# Editing a minibinder against a PIN domain protein

The target is a PIN domain-containing protein from Bacillota.

Target sequence: MRKKKRSLLILDANVLIDFCVTDISLLSLICNYVGQIYLPTPIFNEVSEINEDYCNESGIKLVEPELEQVALAVKEELSSLSFEDKLCLIMAKQNGWTCVTNDKPLRQKCEAEGVPLIWGVELICILVESGGLPAREARDVIIEIQNSNPKYITGAIVTRAFKRLGIKS

Starting binder: MSKKELKKLFKPGSKESKQFAVFLAKEYNKNKKKSGLTFEEFLDEVPGELANSPEFKKMKKRFLDVLKK

Every structure here is modelled, and every effect on binding is predicted from those models rather than measured.

## Trial 1: Q19N and F63V

In the starting design, our first reference, Q19 on helix 2 hydrogen-bonds to target E64, and F63 on helix 5 rests against target L67, V70 and A71. Is predicted binding preserved with Q19N and F63V?

Result: No, it's reduced, and the reference stays. The model cannot place this variant confidently. Both side chains shrink and may fall short of their partners, but their effects cannot be separated.

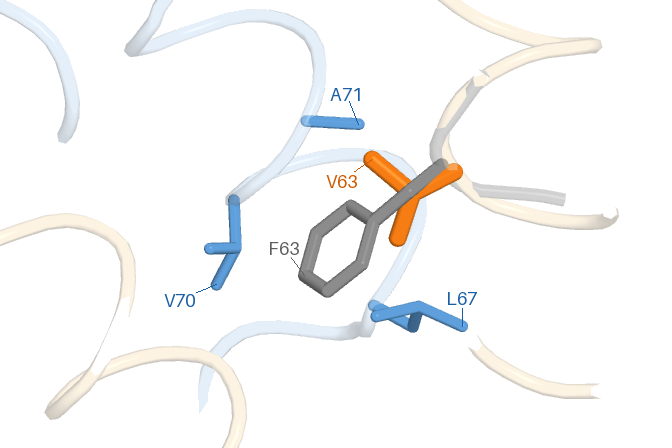
F63V near target L67, V70 and A71, with the old side chain gray, the new one orange and target residues blue. Only one of the repeated predictions is pictured each time, with dashes for its possible hydrogen bonds; the description keeps to bonds found in a majority of the models.

## Trial 2: V22T

The binder's V22, on helix 2, sits against target P42 and P65. Can V22T be expected to benefit binding?

Result: No, it is inconsequential and is not kept. Threonine retains P42 and loses P65, while binder R62 gains a salt bridge to target E68. Its valine-like shape probably makes it an adequate substitute.

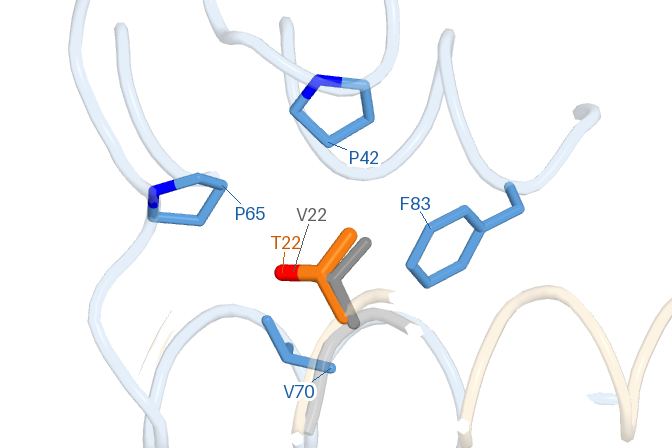
V22T with target P42, P65, V70 and F83.

## Trial 3: V66I

On binder helix 5, V66 touches target A71 and L72. Is V66I predicted to damage the interface?

Result: No, binding likely holds, and the reference stays. Isoleucine meets target L67, E68 and A71, apparently trading one patch for another. Binder helix 2 loses some contact with target E64 and P65.

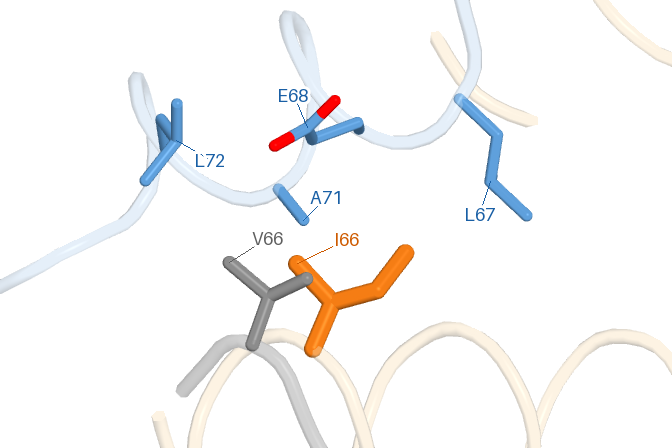
V66I beside target L67, E68, A71 and L72.

## Trial 4: K18Q

The binder's K18, on helix 2, forms a salt bridge with E66 in a target loop. Is predicted binding gained or reduced with K18Q?

Result: Sharply reduced, so the edit is dropped. No reliable pose emerges. Glutamine may give up the attraction to this acidic loop while offering little in exchange.

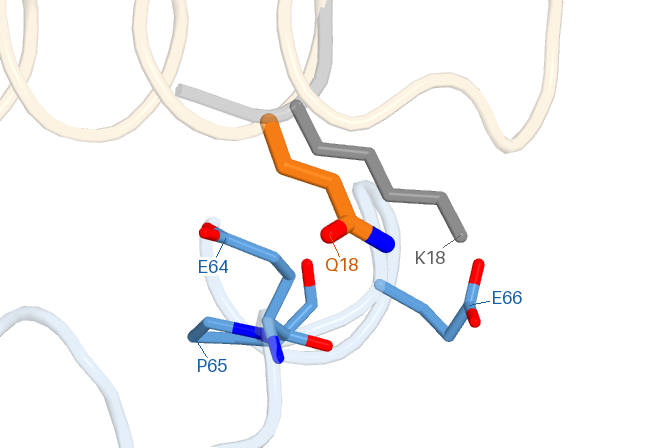
K18Q laid onto the earlier design's pose, near target E64, P65 and E66.

## Trial 5: A21F and V22K

On binder helix 2, A21 grazes target L67 and V70, and V22 contacts target P42 and P65. With A21F and V22K, is the binder expected to become less sticky?

Result: Yes, far less, and both are discarded. The pose is uncertain. A ring at 21 could crowd the target, or a charge at 22 could suit the nonpolar surface poorly.

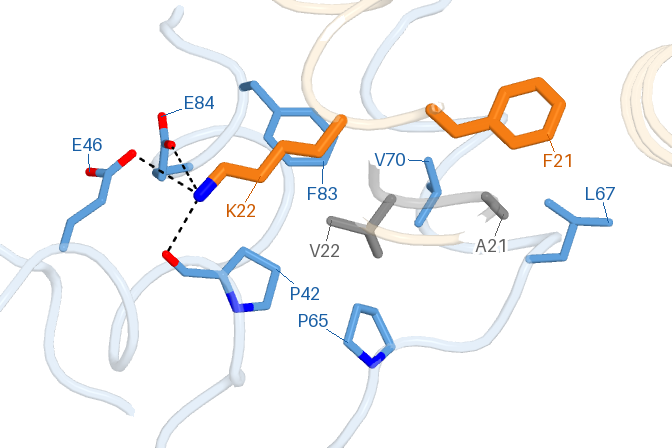
A21F and V22K amid target P42, E46, P65, L67, V70, F83 and E84.

## Trial 6: R62Q

R62, on binder helix 5, leans on target L67. Is modelled binding preserved in the R62Q variant?

Result: Yes, essentially preserved, and the reference stays. Glutamine also reaches target L67, suggesting that this contact depends on the side chain's carbon stem more than its charge.

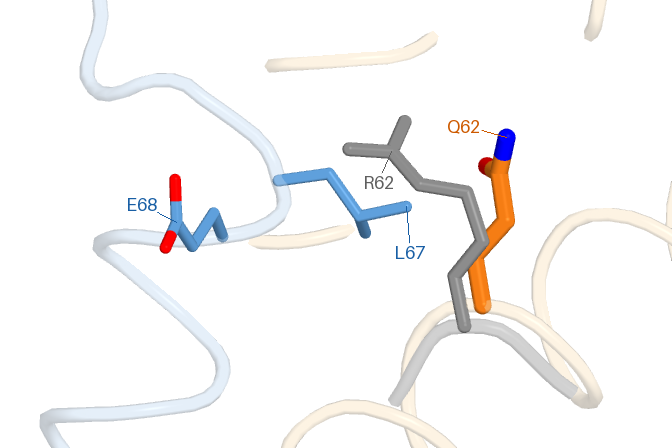
R62Q next to target L67 and E68.

## Trial 7: N29Q

N29, on binder helix 2, only brushes target F83. Do the predictions count N29Q as beneficial?

Result: Yes, and it becomes the reference. The longer glutamine lies near target A73 and V74, but touches them too lightly to explain the gain. Glutamine generally suits helices better than asparagine, which may help.

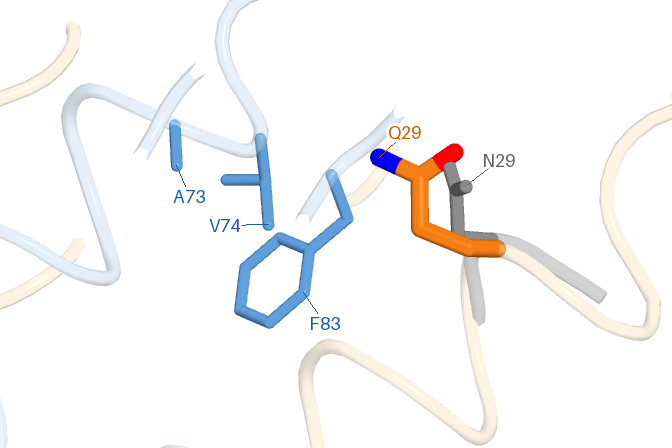
N29Q with target A73, V74 and F83.

## Trial 8: V66I

In the new reference, binder V66 contacts target E68, A71 and L72. Does V66I harm the modelled interface here?

Result: No, binding likely holds, and valine stays. Isoleucine swaps target L72 for target L67. The extra carbon seems to fit without adding anything useful.

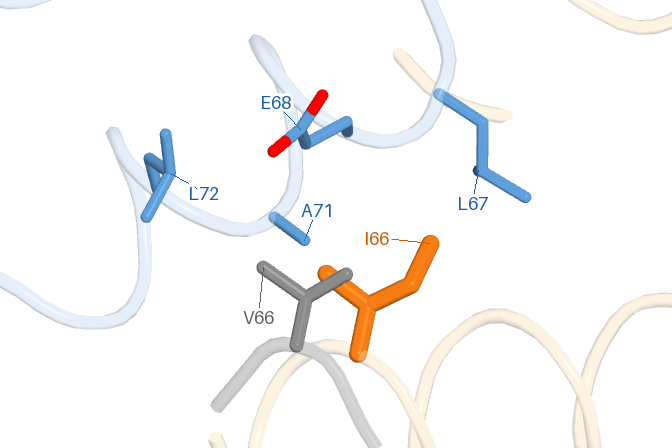
V66I among target L67, E68, A71 and L72.

## Trial 9: V22T

Binder V22 now rests on target P42. Does predicted binding rise or fall with V22T?

Result: Neither; it's about unchanged, and the edit is left out. Threonine touches target P42 and F83. Binder A21 gains target L67, while binder K15 loses target E64. A small hydroxyl again appears tolerable here.

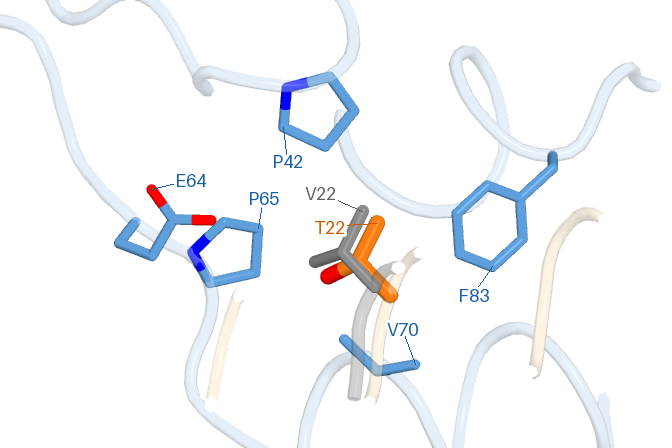
V22T near target P42, E64, P65, V70 and F83.

## Trial 10: K18I

Binder K18 lies along target E64 and pairs with target E66. Does K18I make the binder less sticky in the model?

Result: No, it is about equally sticky, so lysine stays. Isoleucine spreads across target E64, P65, E66 and L67, while binder K15 lets go of E64. Broader packing plausibly makes up for the missing salt bridge.

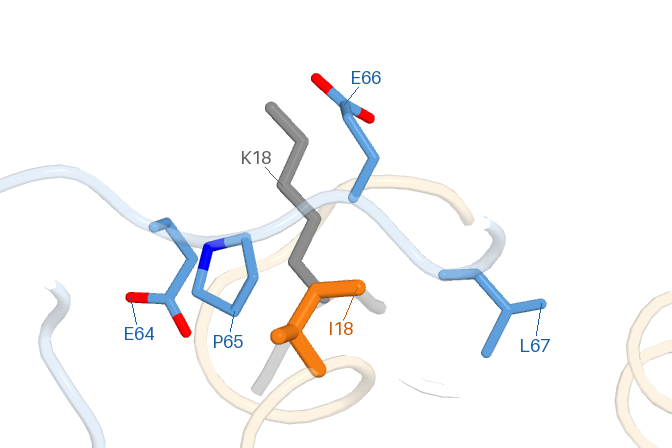
K18I against target E64, P65, E66 and L67.

## Trial 11: A25G and F63S

Binder A25, on helix 2, touches target F83, and binder F63 covers target L67, V70 and A71. Is predicted binding preserved with A25G and F63S?

Result: No, it's reduced, and the pair is dropped. Both new residues only skim the target, although binder Q29 gains a hydrogen bond to target K86. Lost hydrophobic cover is a plausible cause, but this trial alone cannot assign it to either edit.

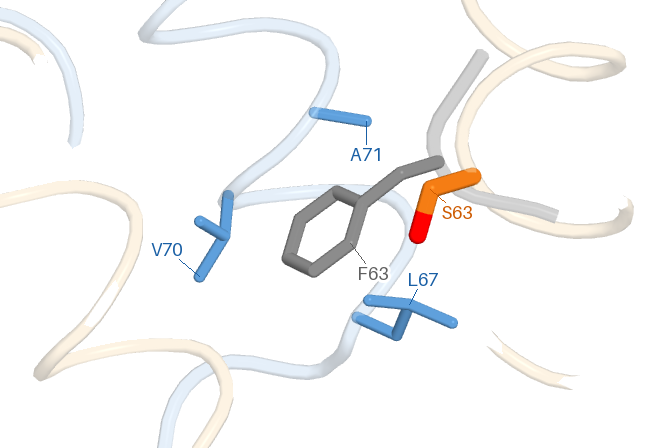
F63S beside target L67, V70 and A71.

## Trial 12: K18N

Binder K18 still contacts target E64 and bridges to target E66. Can K18N be expected to help engagement?

Result: No, it is detrimental, and lysine remains. Asparagine keeps only E64. With glutamine and isoleucine also tried, position 18 seems to need either a positive charge or good nonpolar packing, and the neutral amides supply neither.

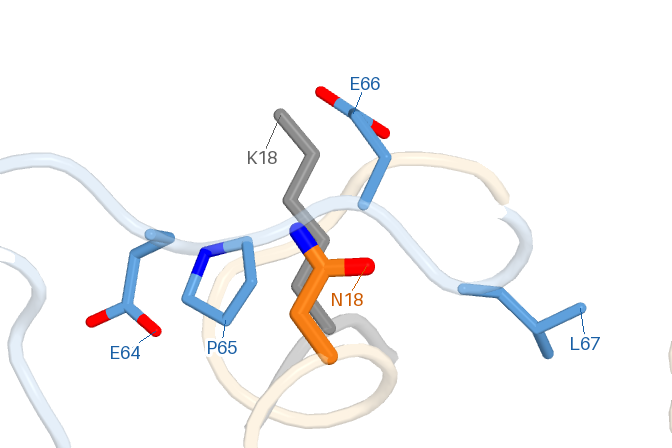
K18N with target E64, P65, E66 and L67.

## Trial 13: A25G

Binder A25 points its methyl group at target F83. Is A25G alone predicted to damage the interface?

Result: No, it likely benefits binding, and this is the new reference. Glycine hardly touches target V70, V74 and F83, but its neighbours gain: binder K18 packs against target E66, V22 reaches target V70, and Q29 hydrogen-bonds to target K86. Binder K15 loses target E64.

Removing the methyl may let the helix settle closer. This also points to F63S as the harmful edit in trial 11.

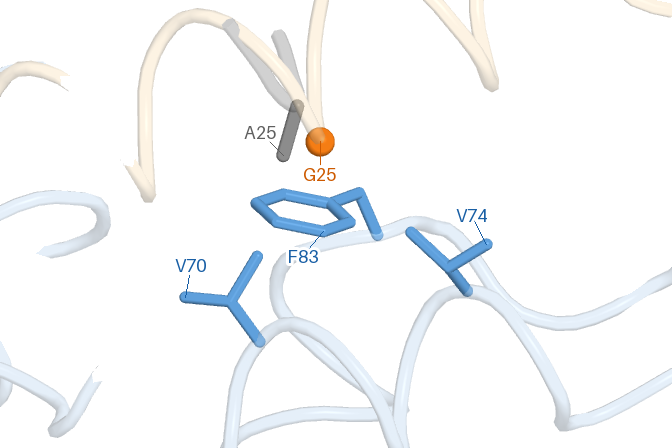
A25G facing target V70, V74 and F83.

## Trial 14: Q19K

Binder Q19 now simply rests against target E64. Is computed binding gained or reduced with Q19K?

Result: Neither, and glutamine stays. Lysine forms a salt bridge with E64, and binder Q29 picks up target V74. The charge pair may earn little because water competes for both partners.

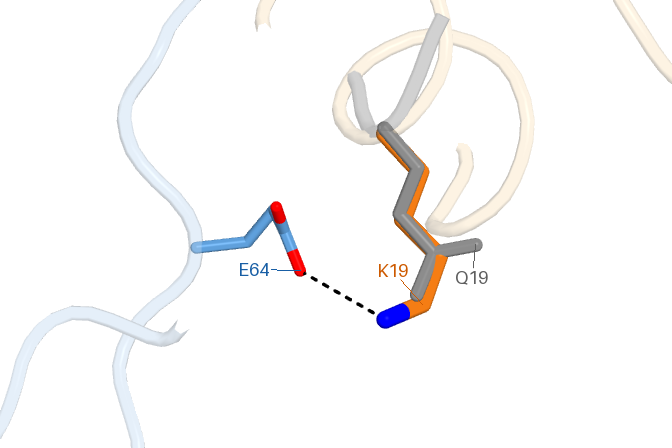
Q19K next to target E64.

## Trial 15: K26W

K26, on binder helix 2, forms salt bridges with target E46 and E84 and lies against target F83. With K26W, is the binder predicted to lose stickiness?

Result: No, it is about as sticky, and the reference stands. Tryptophan keeps F83, but the salt bridges go, as does the hydrogen bond from binder Q29 to target K86. Aromatic packing may offset those losses.

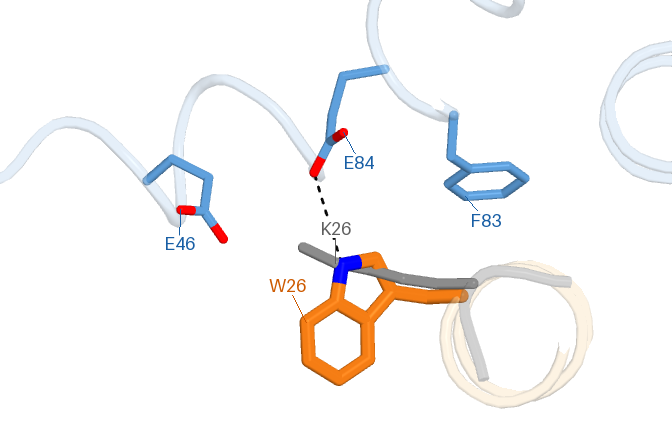
K26W near target E46, F83 and E84.

## Trial 16: G25I

Binder G25 makes only glancing contact with target V70, V74 and F83. Is predicted binding preserved with G25I?

Result: No, it's greatly reduced, so glycine stays. The model finds no convincing pose. Glycine outranks alanine here and isoleucine fares far worse, which suggests too little room for a side chain, however hydrophobic the surroundings.

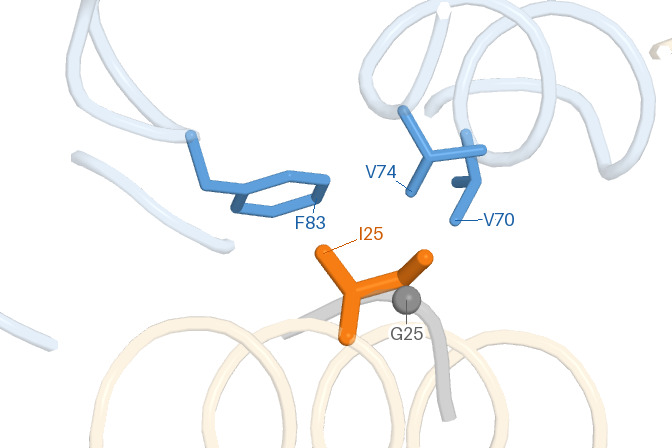
G25I with target V70, V74 and F83.

## Trial 17: V22F and K26R

Binder V22 touches target P42, P65 and V70, while binder K26 contacts target E46, F83 and E84. Are V22F and K26R together predicted to be beneficial?

Result: Yes, and both join the reference. Phenylalanine gives up P65 but nestles among target P42, V70, F83 and L87. Arginine loses E46, keeps the E84 salt bridge and lies along F83 and E84. Fuller hydrophobic packing is an appealing explanation, but neither edit is tested alone.

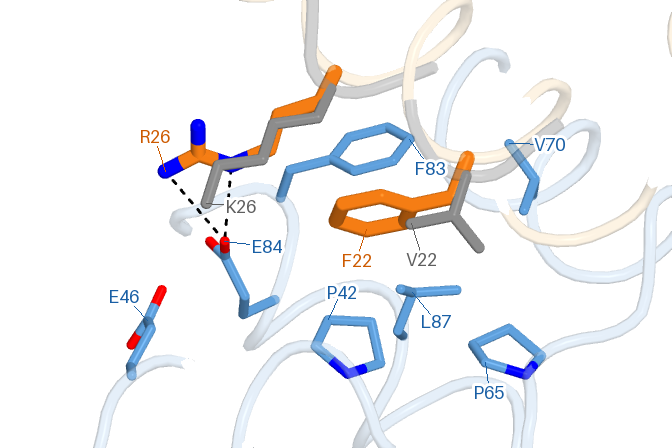
V22F and K26R among target P42, E46, P65, V70, F83, E84 and L87.

## Trial 18: A21G

Binder A21 now sits against target L67. Is A21G expected to damage the interface?

Result: Yes, binding likely suffers, and alanine stays. Glycine barely reaches target L67 and V70. This methyl probably fills useful space, and glycine may also loosen the helix.

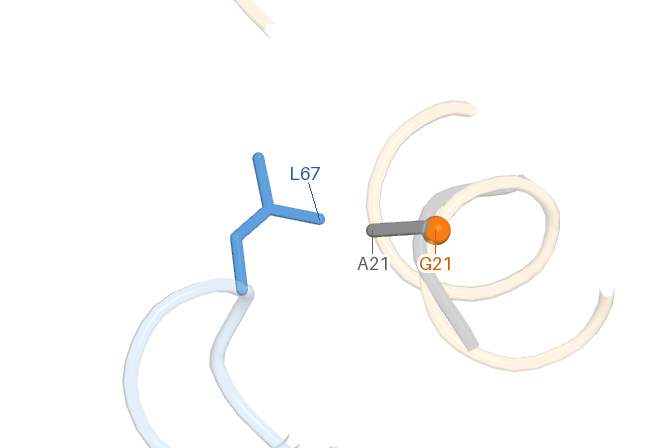
A21G beside target L67.

## What this target wants

The best design comes from trial 17 and carries V22F, A25G, K26R and N29Q. Its modelled interface is confident, and its predicted binding is far better than the starting design's.

Final binder: MSKKELKKLFKPGSKESKQFAFFLGREYQKNKKKSGLTFEEFLDEVPGELANSPEFKKMKKRFLDVLKK

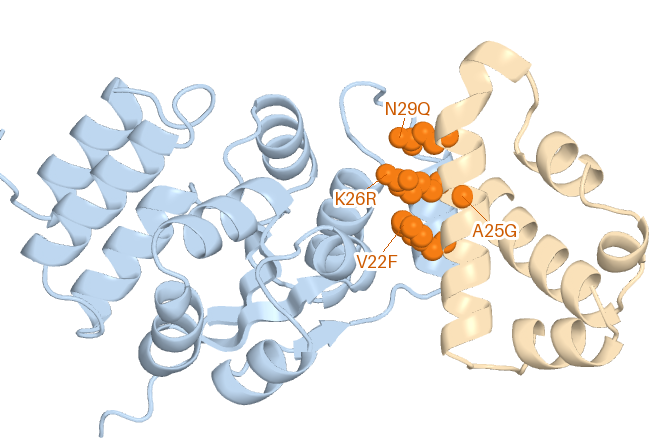
The final complex, with the target pale blue, the binder pale orange and side chains that differ from the start as orange spheres.

The predictions favor hydrophobic cover from binder helices 2 and 5. F63 covers target L67, V70 and A71, supported by binder M59 and V66, while Y28 and F39 meet target V74. F22, introduced together with R26, fills the patch around target P42, V70, F83 and L87. Between the larger side chains, small ones are preferred: alanine at 21 and glycine at 25.

Around this core, the models favor lysine at binder position 18 for target E66, though isoleucine does about as well. Binder R26 pairs with target E84, and glutamine at 29 reaches target K86. Salt bridges appear negotiable, since adding one at 19 or exchanging those at 26 for tryptophan changes little.

The predictions argue against neutral amides at 18, bulk at 25, glycine at 21, shrinking F63, and the combination of A21F with V22K.